# Designing a nanobody against an Asp23/Gls24 family protein

The target is an Asp23/Gls24 family envelope stress response protein from Micrococcales, possibly a single domain of it: MPSYRVTAAIGLLQPGVAAPDVLPQAVAVAESMTTVEAHDVAVVRGQARVTVRFQADDDQTARRVGWAVLARLDELADISGRSVTRRFGSRWYPVRAQT

The starting binder is a 126-residue nanobody: QVQLQESGGGLVQAGGSLTLSCAVSGLTSSIYGMGWFRQAPGKEREFVAAIGLIAGRTYYTDSVKGRFTISRDNAKNTVFLQMNSLKPEDTAVYYCAALTDVFYSGADDEEGYDYWGQGTQVTVSS

Folding the sequences together gives this model.
């Protein structure tokens, strides 16, 4: 099954939100929809970045999962740099939006 | 180091408006959020509004929603609090504050804010 990941940069947290709870809530959304392979928080270019890696059969399903995760993150924080990518070998490529 | 300077406080009639400004200087590239807090006499300092600087998301305490607007002039490194429909209970010293620690705390958690202005008095008379 193809591997995908959803990523966003995380800024100012909504009132009442604790930093340790952000990643688990994003992961819970993905786990309710598919198999989560990995998740991480890292500092990239001076910004905190949340990443959730998950399985999906195709790009359309992956985008549905990715957008649900991003919607949850958007409820919790000021977010930017939204992306959903698909793994091909050792590289990750953007998943295009349907037009 | 970050320095914050508030201005725009004063005396205003109930129902009136004021705009507070917070000028930000120093190492501003490390700031990812700005907030306004206020402290009335004999009360604990409380959260008013905040703005996230990576995407501009705004947050407000319930008592000011629809009346106050936080905004930023990116070119000037200045944050504003537009206060409309002012009430006597809005009377307080207003502080601006900056968040520089990545992924540290919620917008309303004053312990997460690393830098603070000196405060500006807002007095709303009936």
């Amino acid at each position: 099954m193809p591997s995908y990941r959803v990523t966003a940069a995380i800024g100012l947290l909504q009132p009442g939100v604790a930093a340790p709870d952000v990643l688990p809530q994003a992961v819970a959304v993905a786990e309710s929809m598919t198999t989560v392979e990995a998740h991480d928080v890292a500092v990239v270019r001076g910004q905190a970045r949340v990443t959730v890696r998950f399985q999906a059969d195709d790009d359309q399903t992956a985008r549905r999962v990715g957008w649900a995760v991003l919607a949850r993150l958007d409820e919790l924080a000021d977010i930017s740099g939204r992306s959903v990518t698909r793994r091909f070998g050792s590289r990750w490529y953007p998943v295009r939006a349907q037009t | 180091q970050v320095q914050l300077q508030e201005s725009g406080g004063g005396l205003v009639q109930a129902g009136g408006s004021l705009t507070l400004s917070c000028a930000v200087s120093g190492l501003t590239s490390s700031i990812y959020g700005m907030g306004w807090f206020r402290q009335a006499p004999g009360k604990e300092r409380e959260f008013v509004a905040a703005i996230g600087l990576i995407a501009g998301r705004t947050y407000y305490t319930d008592s000011v929603k629809g009346r106050f607007t936080i905004s930023r002039d990116n070119a000037k490194n200045t944050v504003f609090l537009q206060m409309n429909s002012l009430k006597p209970e809005d009377t307080a010293v207003y502080y601006c504050a900056a968040l520089t620690d990545v992924f540290y705390s919620g917008a309303d958690d004053e312990e997460g804010y690393d830098y603070w202005g000196q405060g500006t008095q807002v007095t709303v008379s009936s």

The site centers on the target's Leu13 to Ala18 loop and the preceding strand, Ala9 to Leu12. It also takes in a nonpolar patch around target Ala19, Val22, Val41 and Ala48, and an acidic stretch bearing Asp74 and Asp78. The nanobody faces it with its three binding loops, CDR1, CDR2 and CDR3. Numbering is sequential along each chain and follows no antibody scheme.

All structures and binding effects here are computed, not measured. Mutations always refer to the binder, and each design is built on the running best.

## 1. Phe103Asp + Asp108Ser

In this variant, predicted recognition of the target is poorer than in the starting design. Phe103, in CDR3, lies against target Ile10, Ala19, Val22, Val41 and Ala48, whereas aspartate only grazes Ala19. Ser108 still meets target Pro15 but loses the hydrogen bond to the Gly16 backbone. A charge is probably a poor match for the nonpolar patch, though either mutation could contribute.

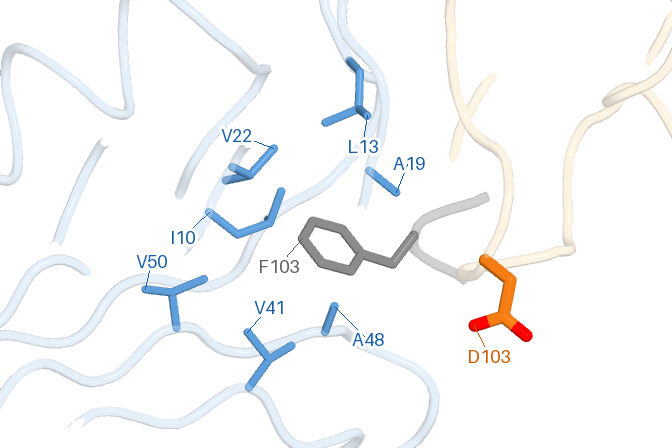
Phe103Asp, with the old side chain gray, the new one orange, and target residues including Ile10, Ala19 and Val41 blue. Only one of the repeated predictions is pictured each time, with dashes for its possible hydrogen bonds; the discussion ignores those that don't recur across predictions.

## 2. Ala107Met

The binder is altered by Ala107Met, and its predicted grip is greatly loosened. Ala107, in CDR3, sits against target Leu12 and Pro15 while its backbone hydrogen-bonds to that of Leu13. The variant cannot be placed reliably on the target. Such a close backbone approach may leave no room for methionine.

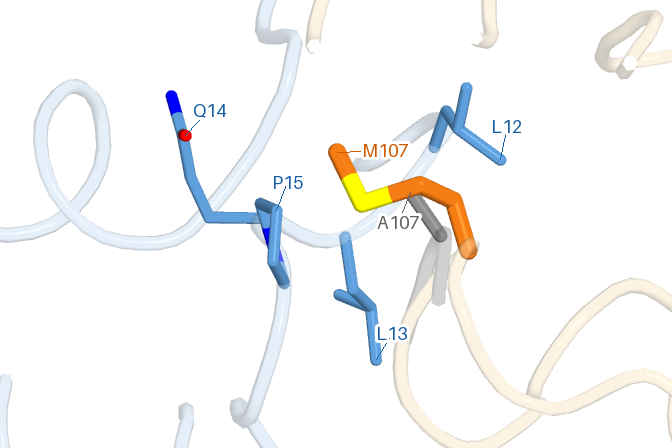
Ala107Met beside target Leu12, Leu13, Gln14 and Pro15.

## 3. Ile54Tyr

Swap in Ile54Tyr and the nanobody is predicted to bind more strongly. This CDR2 position keeps its contacts with target Ala9, Ile10, Gly11 and Ile79 and its backbone hydrogen bond to Asp78. It gives up packing against target Asp78 but now reaches Gln47 and Ser80, and binder Leu53 gains a backbone bond to that same aspartate. The broad ring probably covers these strands better. Tyr54 is carried forward.

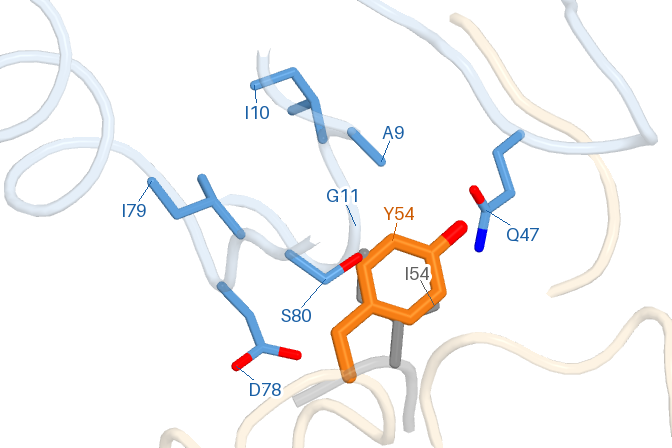
Ile54Tyr among target Ala9 to Gly11, Gln47 and Asp78 to Ser80.

## 4. Gly33Ala + Arg57Lys

Gly33Ala + Arg57Lys is predicted to benefit binding relative to the running best. In CDR1, Ala33 puts a methyl group against target Leu12, where glycine has no lasting contact. In CDR2, Lys57 preserves arginine's salt bridge to target Asp74 and its hydrogen bonds, while shifting some packing from Asp74 to Ala77. Binder Tyr54 also settles against target Asp78. Neither mutation can be credited alone, and both join Tyr54 in the running best.

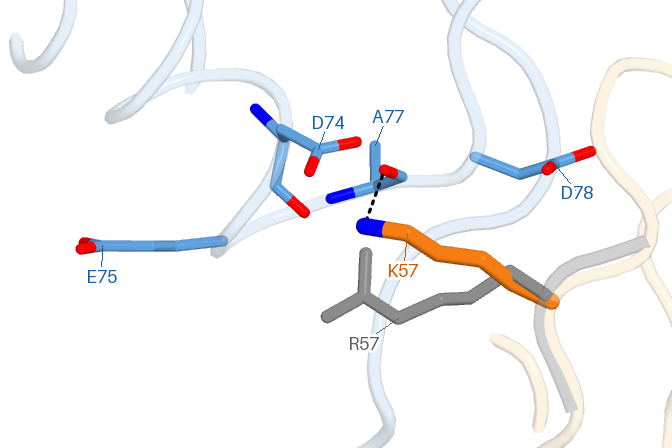
Arg57Lys beside target Asp74, Ala77 and Asp78.

## 5. Lys57Leu

With Lys57Leu in place, predicted binding falls sharply. Leucine still rests against target Asp78, but the salt bridge to Asp74 disappears, along with hydrogen bonds to Asp78 and the backbones of Asp74 and Ala77. This acidic stretch appears to need a positive hydrogen-bond donor, which a hydrocarbon side chain cannot supply.

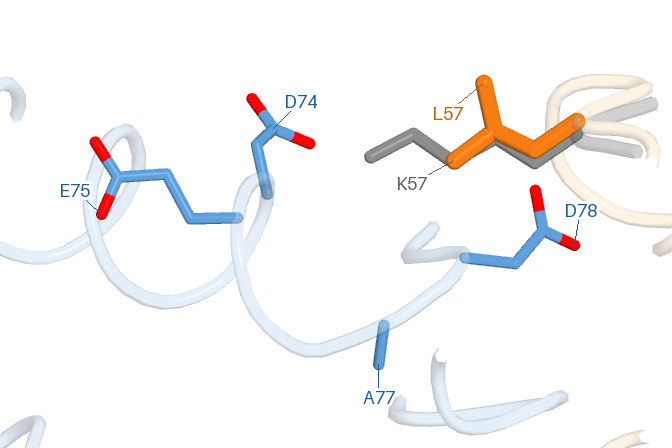
Lys57Leu beside target Asp74, Ala77 and Asp78.

## 6. Gly56Phe + Gly106Val

In this variant, predicted recognition is far poorer than in the running best. Gly56, in CDR2, bonds through its backbone to target Asp78, and Gly106, in CDR3, skims target Leu12 to Gln14 and Val17. No dependable arrangement of the complex emerges. Glycine permits tight approaches and unusual backbone angles, so either added side chain might distort its loop.

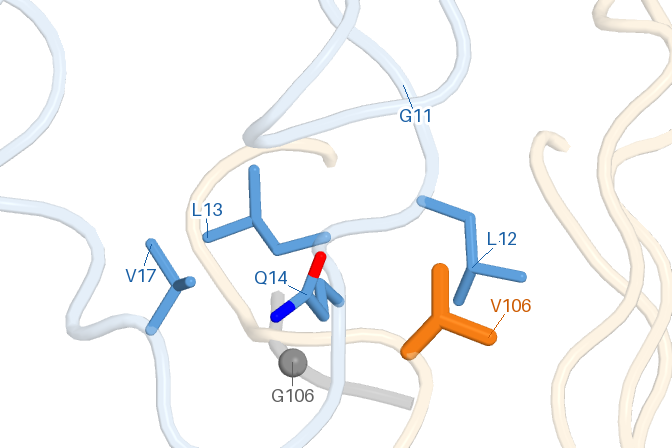
Gly106Val, overlaid on the earlier design's pose, near target Gly11 to Gln14 and Val17.

## 7. Gly106Pro

The binder is altered by Gly106Pro, which greatly loosens its modelled grip. The complex is again too uncertain to yield contacts, but this time position 106 alone is responsible. Proline adds bulk, restricts the backbone and removes its amide hydrogen, any of which could keep CDR3 from lying along the target loop.

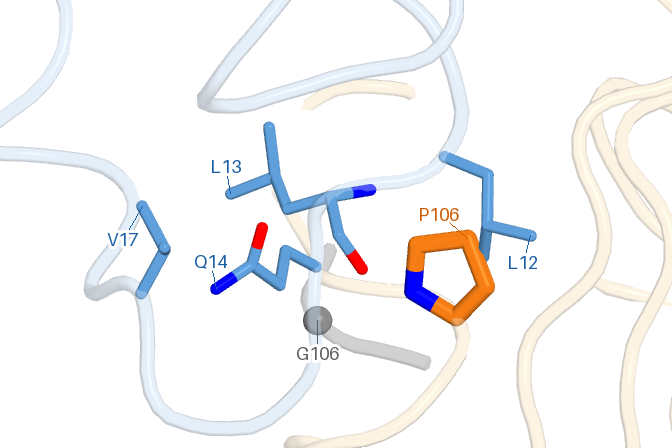
Gly106Pro, overlaid on the earlier design's pose, near target Leu12 to Gln14 and Val17.

## 8. Tyr32Leu + Val102Thr + Tyr104Ser

Swap in these three mutations and the binder ends up much weaker in the prediction. Position 32 lets go of target Gly11, and position 102 of target Val43. In the running best, CDR3's Tyr104 covers target Ile10, Gly11, Leu13, Ala19, Val22 and Ala48, much of the surface that binder Phe103 occupies at the start. Serine only brushes target Ala19. Lost packing is a plausible cause, but it cannot be assigned to one mutation.

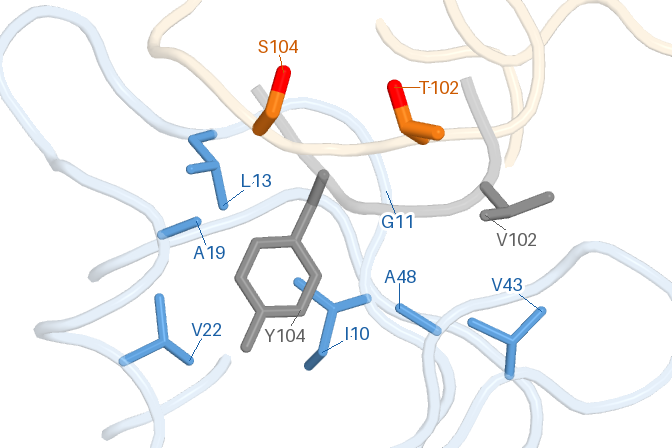
Tyr104Ser + Val102Thr with target Ile10, Leu13, Ala19, Val22, Val43 and Ala48.

## 9. Tyr32Ser + Tyr59Phe

Tyr32Ser + Tyr59Phe is expected to be highly detrimental to binding. Ser32 loses contact with target Gly11, as does binder Tyr104. In CDR2, Phe59 keeps tyrosine's packing along target Leu12 to Pro15. The contacts point toward the missing ring at 32, although a cost from removing the hydroxyl at 59 remains possible.

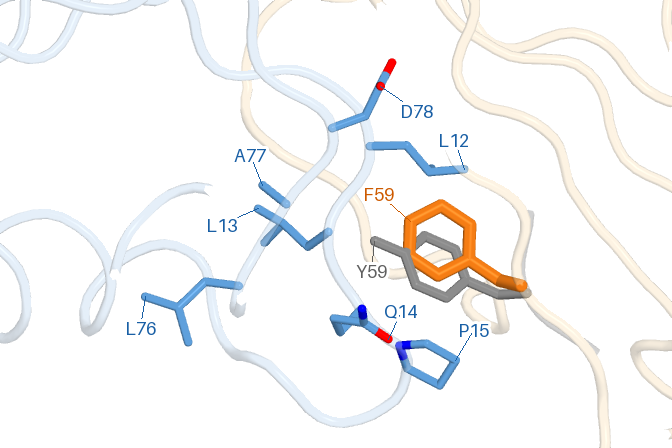
Tyr59Phe with target Leu12 to Pro15 and Leu76 to Asp78.

## 10. Gly52Phe + Leu53Trp + Phe103Pro

With these mutations in place, predicted binding falls steeply. In the running best, Gly52 lies just within reach of target Leu12 and Asp78, the Leu53 backbone bonds to target Asp78, and Phe103 leans on target Val41 and Val43. The variant has no trustworthy binding geometry, so crowding in CDR2 and a kink in CDR3 are only possibilities.

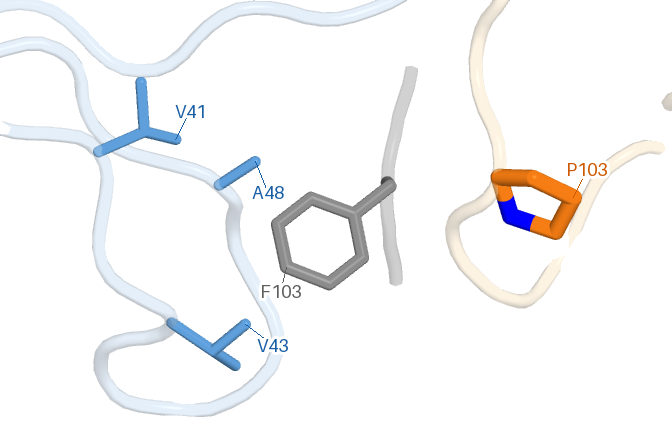
Phe103Pro, overlaid on the earlier design's pose, near target Val41, Val43 and Ala48.

## 11. Tyr32Phe

In the Tyr32Phe variant, computed recognition is poorer than in the running best. The ring stays on target Gly11 and also meets Leu12, so the contacts do not explain the decline. The hydroxyl is the only chemical difference, which suggests that it helps in some indirect way.

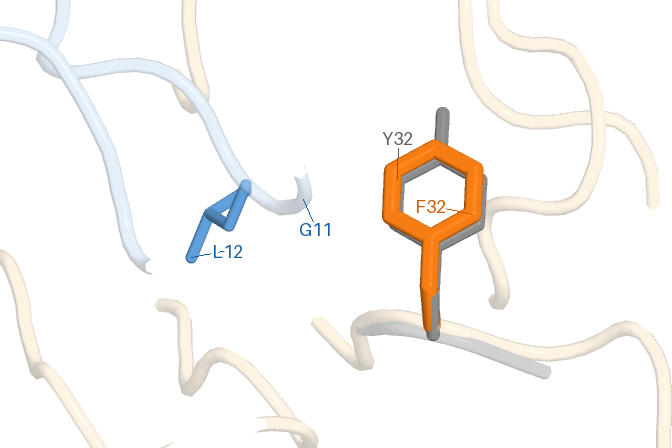
Tyr32Phe beside target Gly11 and Leu12.

## 12. Tyr54Ile

The binder is altered by Tyr54Ile, and its predicted grip becomes much looser. The restored isoleucine keeps the backbone bond to target Asp78 but packs only against Gly11 and Ser80, giving up partners such as Ala9, Ile10, Gln47 and Ile79. Binder Leu53 also loses its bond to target Asp78. Together with design 3, this suggests that tyrosine both covers the strands and helps seat CDR2.

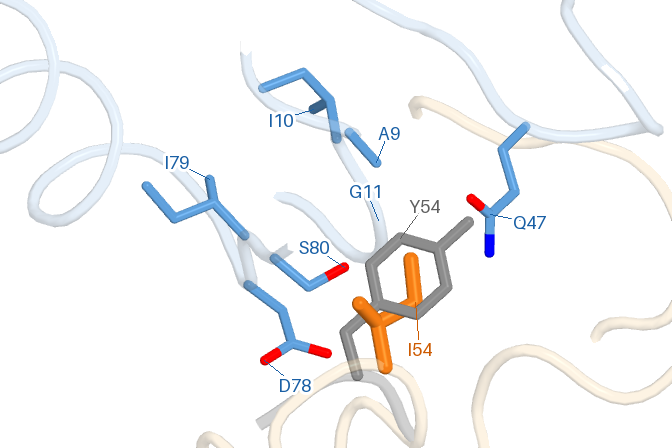
Tyr54Ile among target Ala9 to Gly11, Gln47 and Asp78 to Ser80.

## 13. Tyr54Arg + Tyr104Arg

Swap in Tyr54Arg + Tyr104Arg and the prediction is a far weaker binder. Arg54 hydrogen-bonds to the target's Ile10 backbone and touches Gln47, but loses the ring's other contacts. Arg104 scarcely reaches target Ala19, while binder Phe103 picks up target Ile10 and Leu13. The loss of coverage at 54 echoes design 12, and the effect of Arg104 cannot be separated from it.

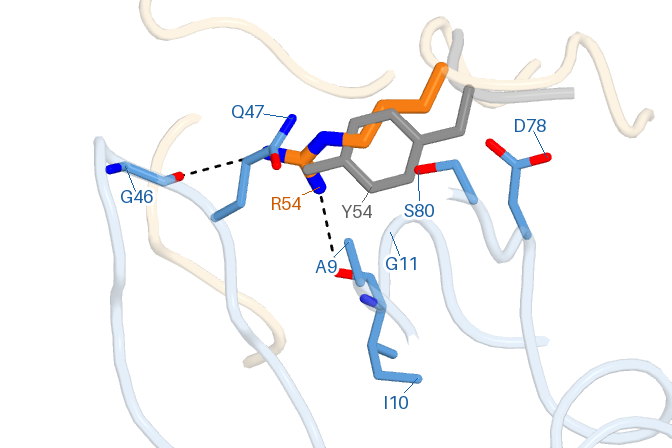
Tyr54Arg with target Ala9 to Gly11, Gln47, Asp78 and Ser80.

## 14. Tyr104Ile

Tyr104Ile is predicted to be detrimental relative to the running best. Isoleucine retains target Ile10, Leu13, Ala19 and Ala48 but misses Gly11 and Val22. With the rest of CDR3 unchanged, the shorter side chain seems to fill this patch less completely, even though it is nonpolar.

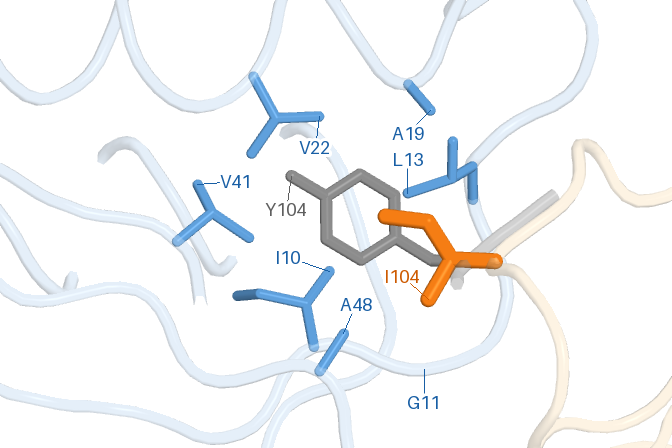
Tyr104Ile among target Ile10, Gly11, Leu13, Ala19, Val22 and Ala48.

## 15. Tyr32Phe + Lys57Arg + Tyr59Val

With this combination in place, modelled binding falls a long way. Phe32 stays on target Gly11, and Arg57 keeps the salt bridge to target Asp74 but loses the bond to the Ala77 backbone. Val59 holds target Leu12 and Pro15 without reaching Leu13 or Gln14. Tyr32Phe is unfavorable alone, and the reduced coverage at 59 may add to that cost.

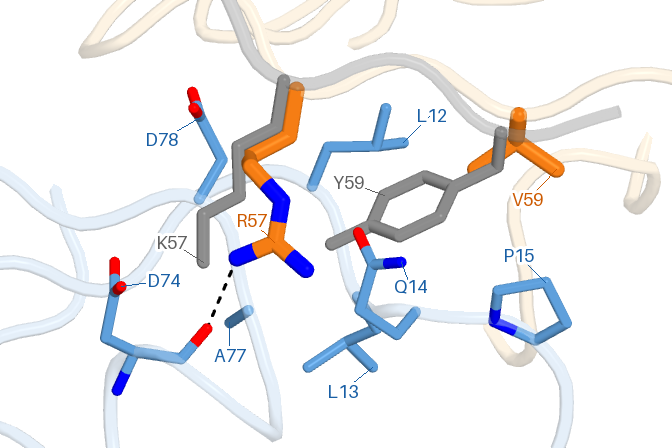
Lys57Arg + Tyr59Val with target Leu12 to Pro15, Asp74, Ala77 and Asp78.

## 16. Tyr59Leu

In the Tyr59Leu variant, predicted recognition is far poorer than in the running best. Like valine, leucine keeps target Leu12 and Pro15 but loses Leu13 and Gln14. Binder Tyr104 also slips off target Ile10, Gly11 and Ala19. A flat ring at 59 probably supports the target loop along its length in a way that branched side chains cannot.

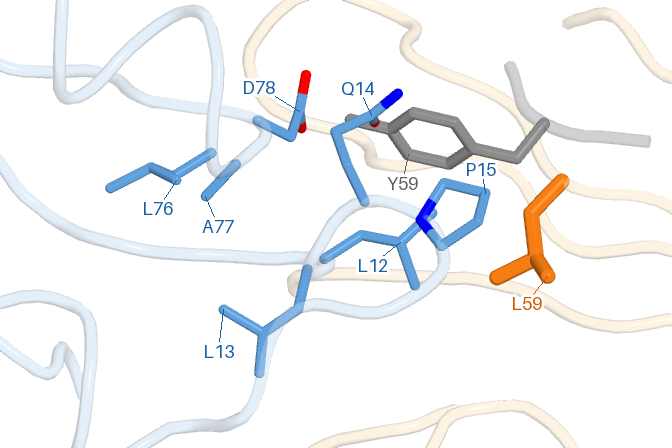
Tyr59Leu with target Leu12 to Pro15 and Leu76 to Asp78.

## 17. Tyr54Ser + Tyr59Ser

The binder is altered by Tyr54Ser + Tyr59Ser, and its expected grip is greatly loosened. The mutations remove the rings that cover the target's strands and its Leu12 to Pro15 segment, and the binder finds no convincing placement. Serine keeps a hydroxyl but presumably offers too little surface.

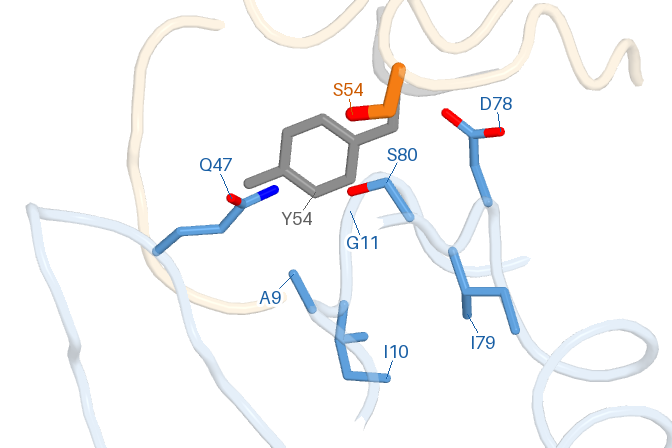
Tyr54Ser with target Ala9 to Gly11, Gln47 and Asp78 to Ser80.

## 18. Lys57Arg + Tyr104Asn

Swap in Lys57Arg + Tyr104Asn and the binder is predicted to be weaker. Arg57 maintains the salt bridge to target Asp74 but loses hold of Ala77. Asn104 makes only glancing contact with target Ala19. Binder Ser105 loses its backbone bond to target Leu13, while binder Gly106 gains one to target Val17. That exchange apparently fails to offset the losses at the mutated positions.

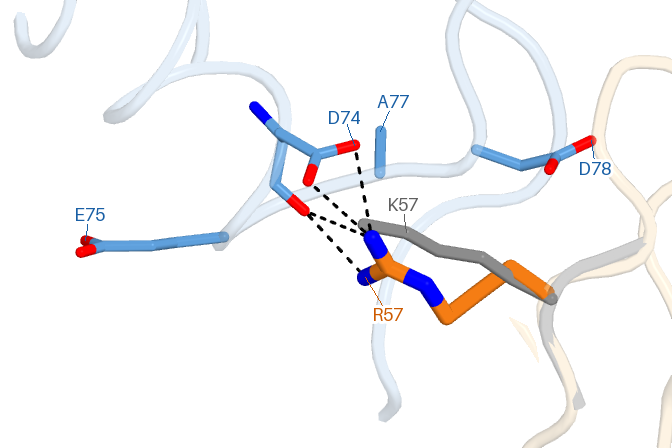
Lys57Arg beside target Asp74, Ala77 and Asp78.

## 19. Leu99Arg + Tyr104Arg + Ser105Asp

This set of CDR3 mutations is predicted to benefit binding, and it becomes the running best. Arg99 rests against target Leu12, which leucine hardly reaches. Arg104 gives up tyrosine's packing and only grazes target Leu13 and Ala19. However, binder Val102 gains target Gln47 and Ala48, and binder Phe103 gains target Ala19.

Asp105 trades serine's backbone bond with target Leu13 for packing on Ala18 and a hydrogen bond to the Ala19 backbone. Target Ala19 begins a helix, where exposed amide groups often suit aspartate. The loop seems to compensate for the missing ring by rearranging, though no single mutation can take the credit.

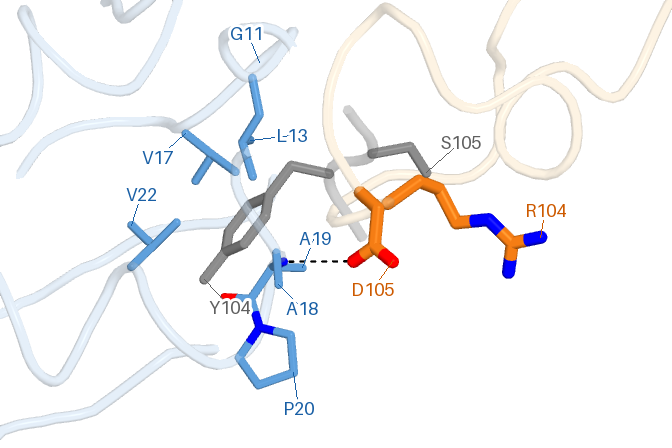
Tyr104Arg + Ser105Asp with target Leu13, Val17 to Pro20 and Val22.

## The final design

Design 19 is the overall best and is predicted to bind far better than the start. It carries Gly33Ala + Ile54Tyr + Arg57Lys + Leu99Arg + Tyr104Arg + Ser105Asp.

Its sequence is: QVQLQESGGGLVQAGGSLTLSCAVSGLTSSIYAMGWFRQAPGKEREFVAAIGLYAGKTYYTDSVKGRFTISRDNAKNTVFLQMNSLKPEDTAVYYCAARTDVFRDGADDEEGYDYWGQGTQVTVSS

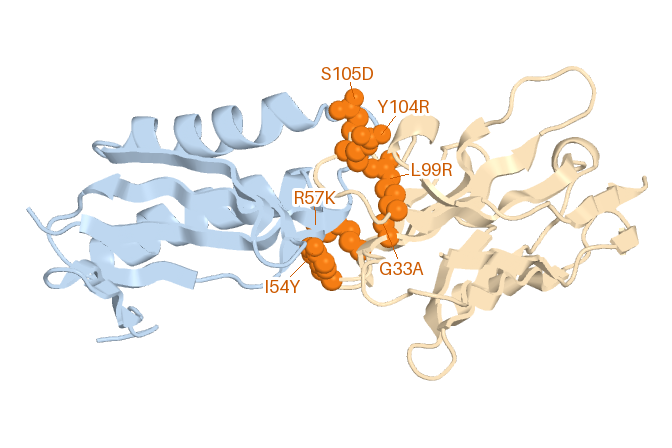
The final complex, with the target pale blue, the binder pale orange and side chains that differ from the start as orange spheres.

## What this target wants from a binder

In CDR2, the predictions favor two aromatic rings and a positive charge. Tyr54 spans the target's strands, Tyr59 lies along target Leu12 to Pro15, and Lys57 pairs with target Asp74, while the loop's backbone bonds to target Asp78. Branched aliphatic replacements at these three positions are strongly disfavored. In CDR1, tyrosine is preferred at 32, even over phenylalanine, and a small Ala33 fits against target Leu12.

In CDR3, the predictions favor keeping the target's nonpolar patch covered, as Val102 and Phe103 do in the final design. Replacing Tyr104 is favorable only in the combination of Arg99, Arg104 and Asp105, so those are best treated as a set. Gly106 and Ala107 bring the binder's backbone close to the target loop, and the predictions favor leaving both small, avoiding proline at 106 and bulk at 107.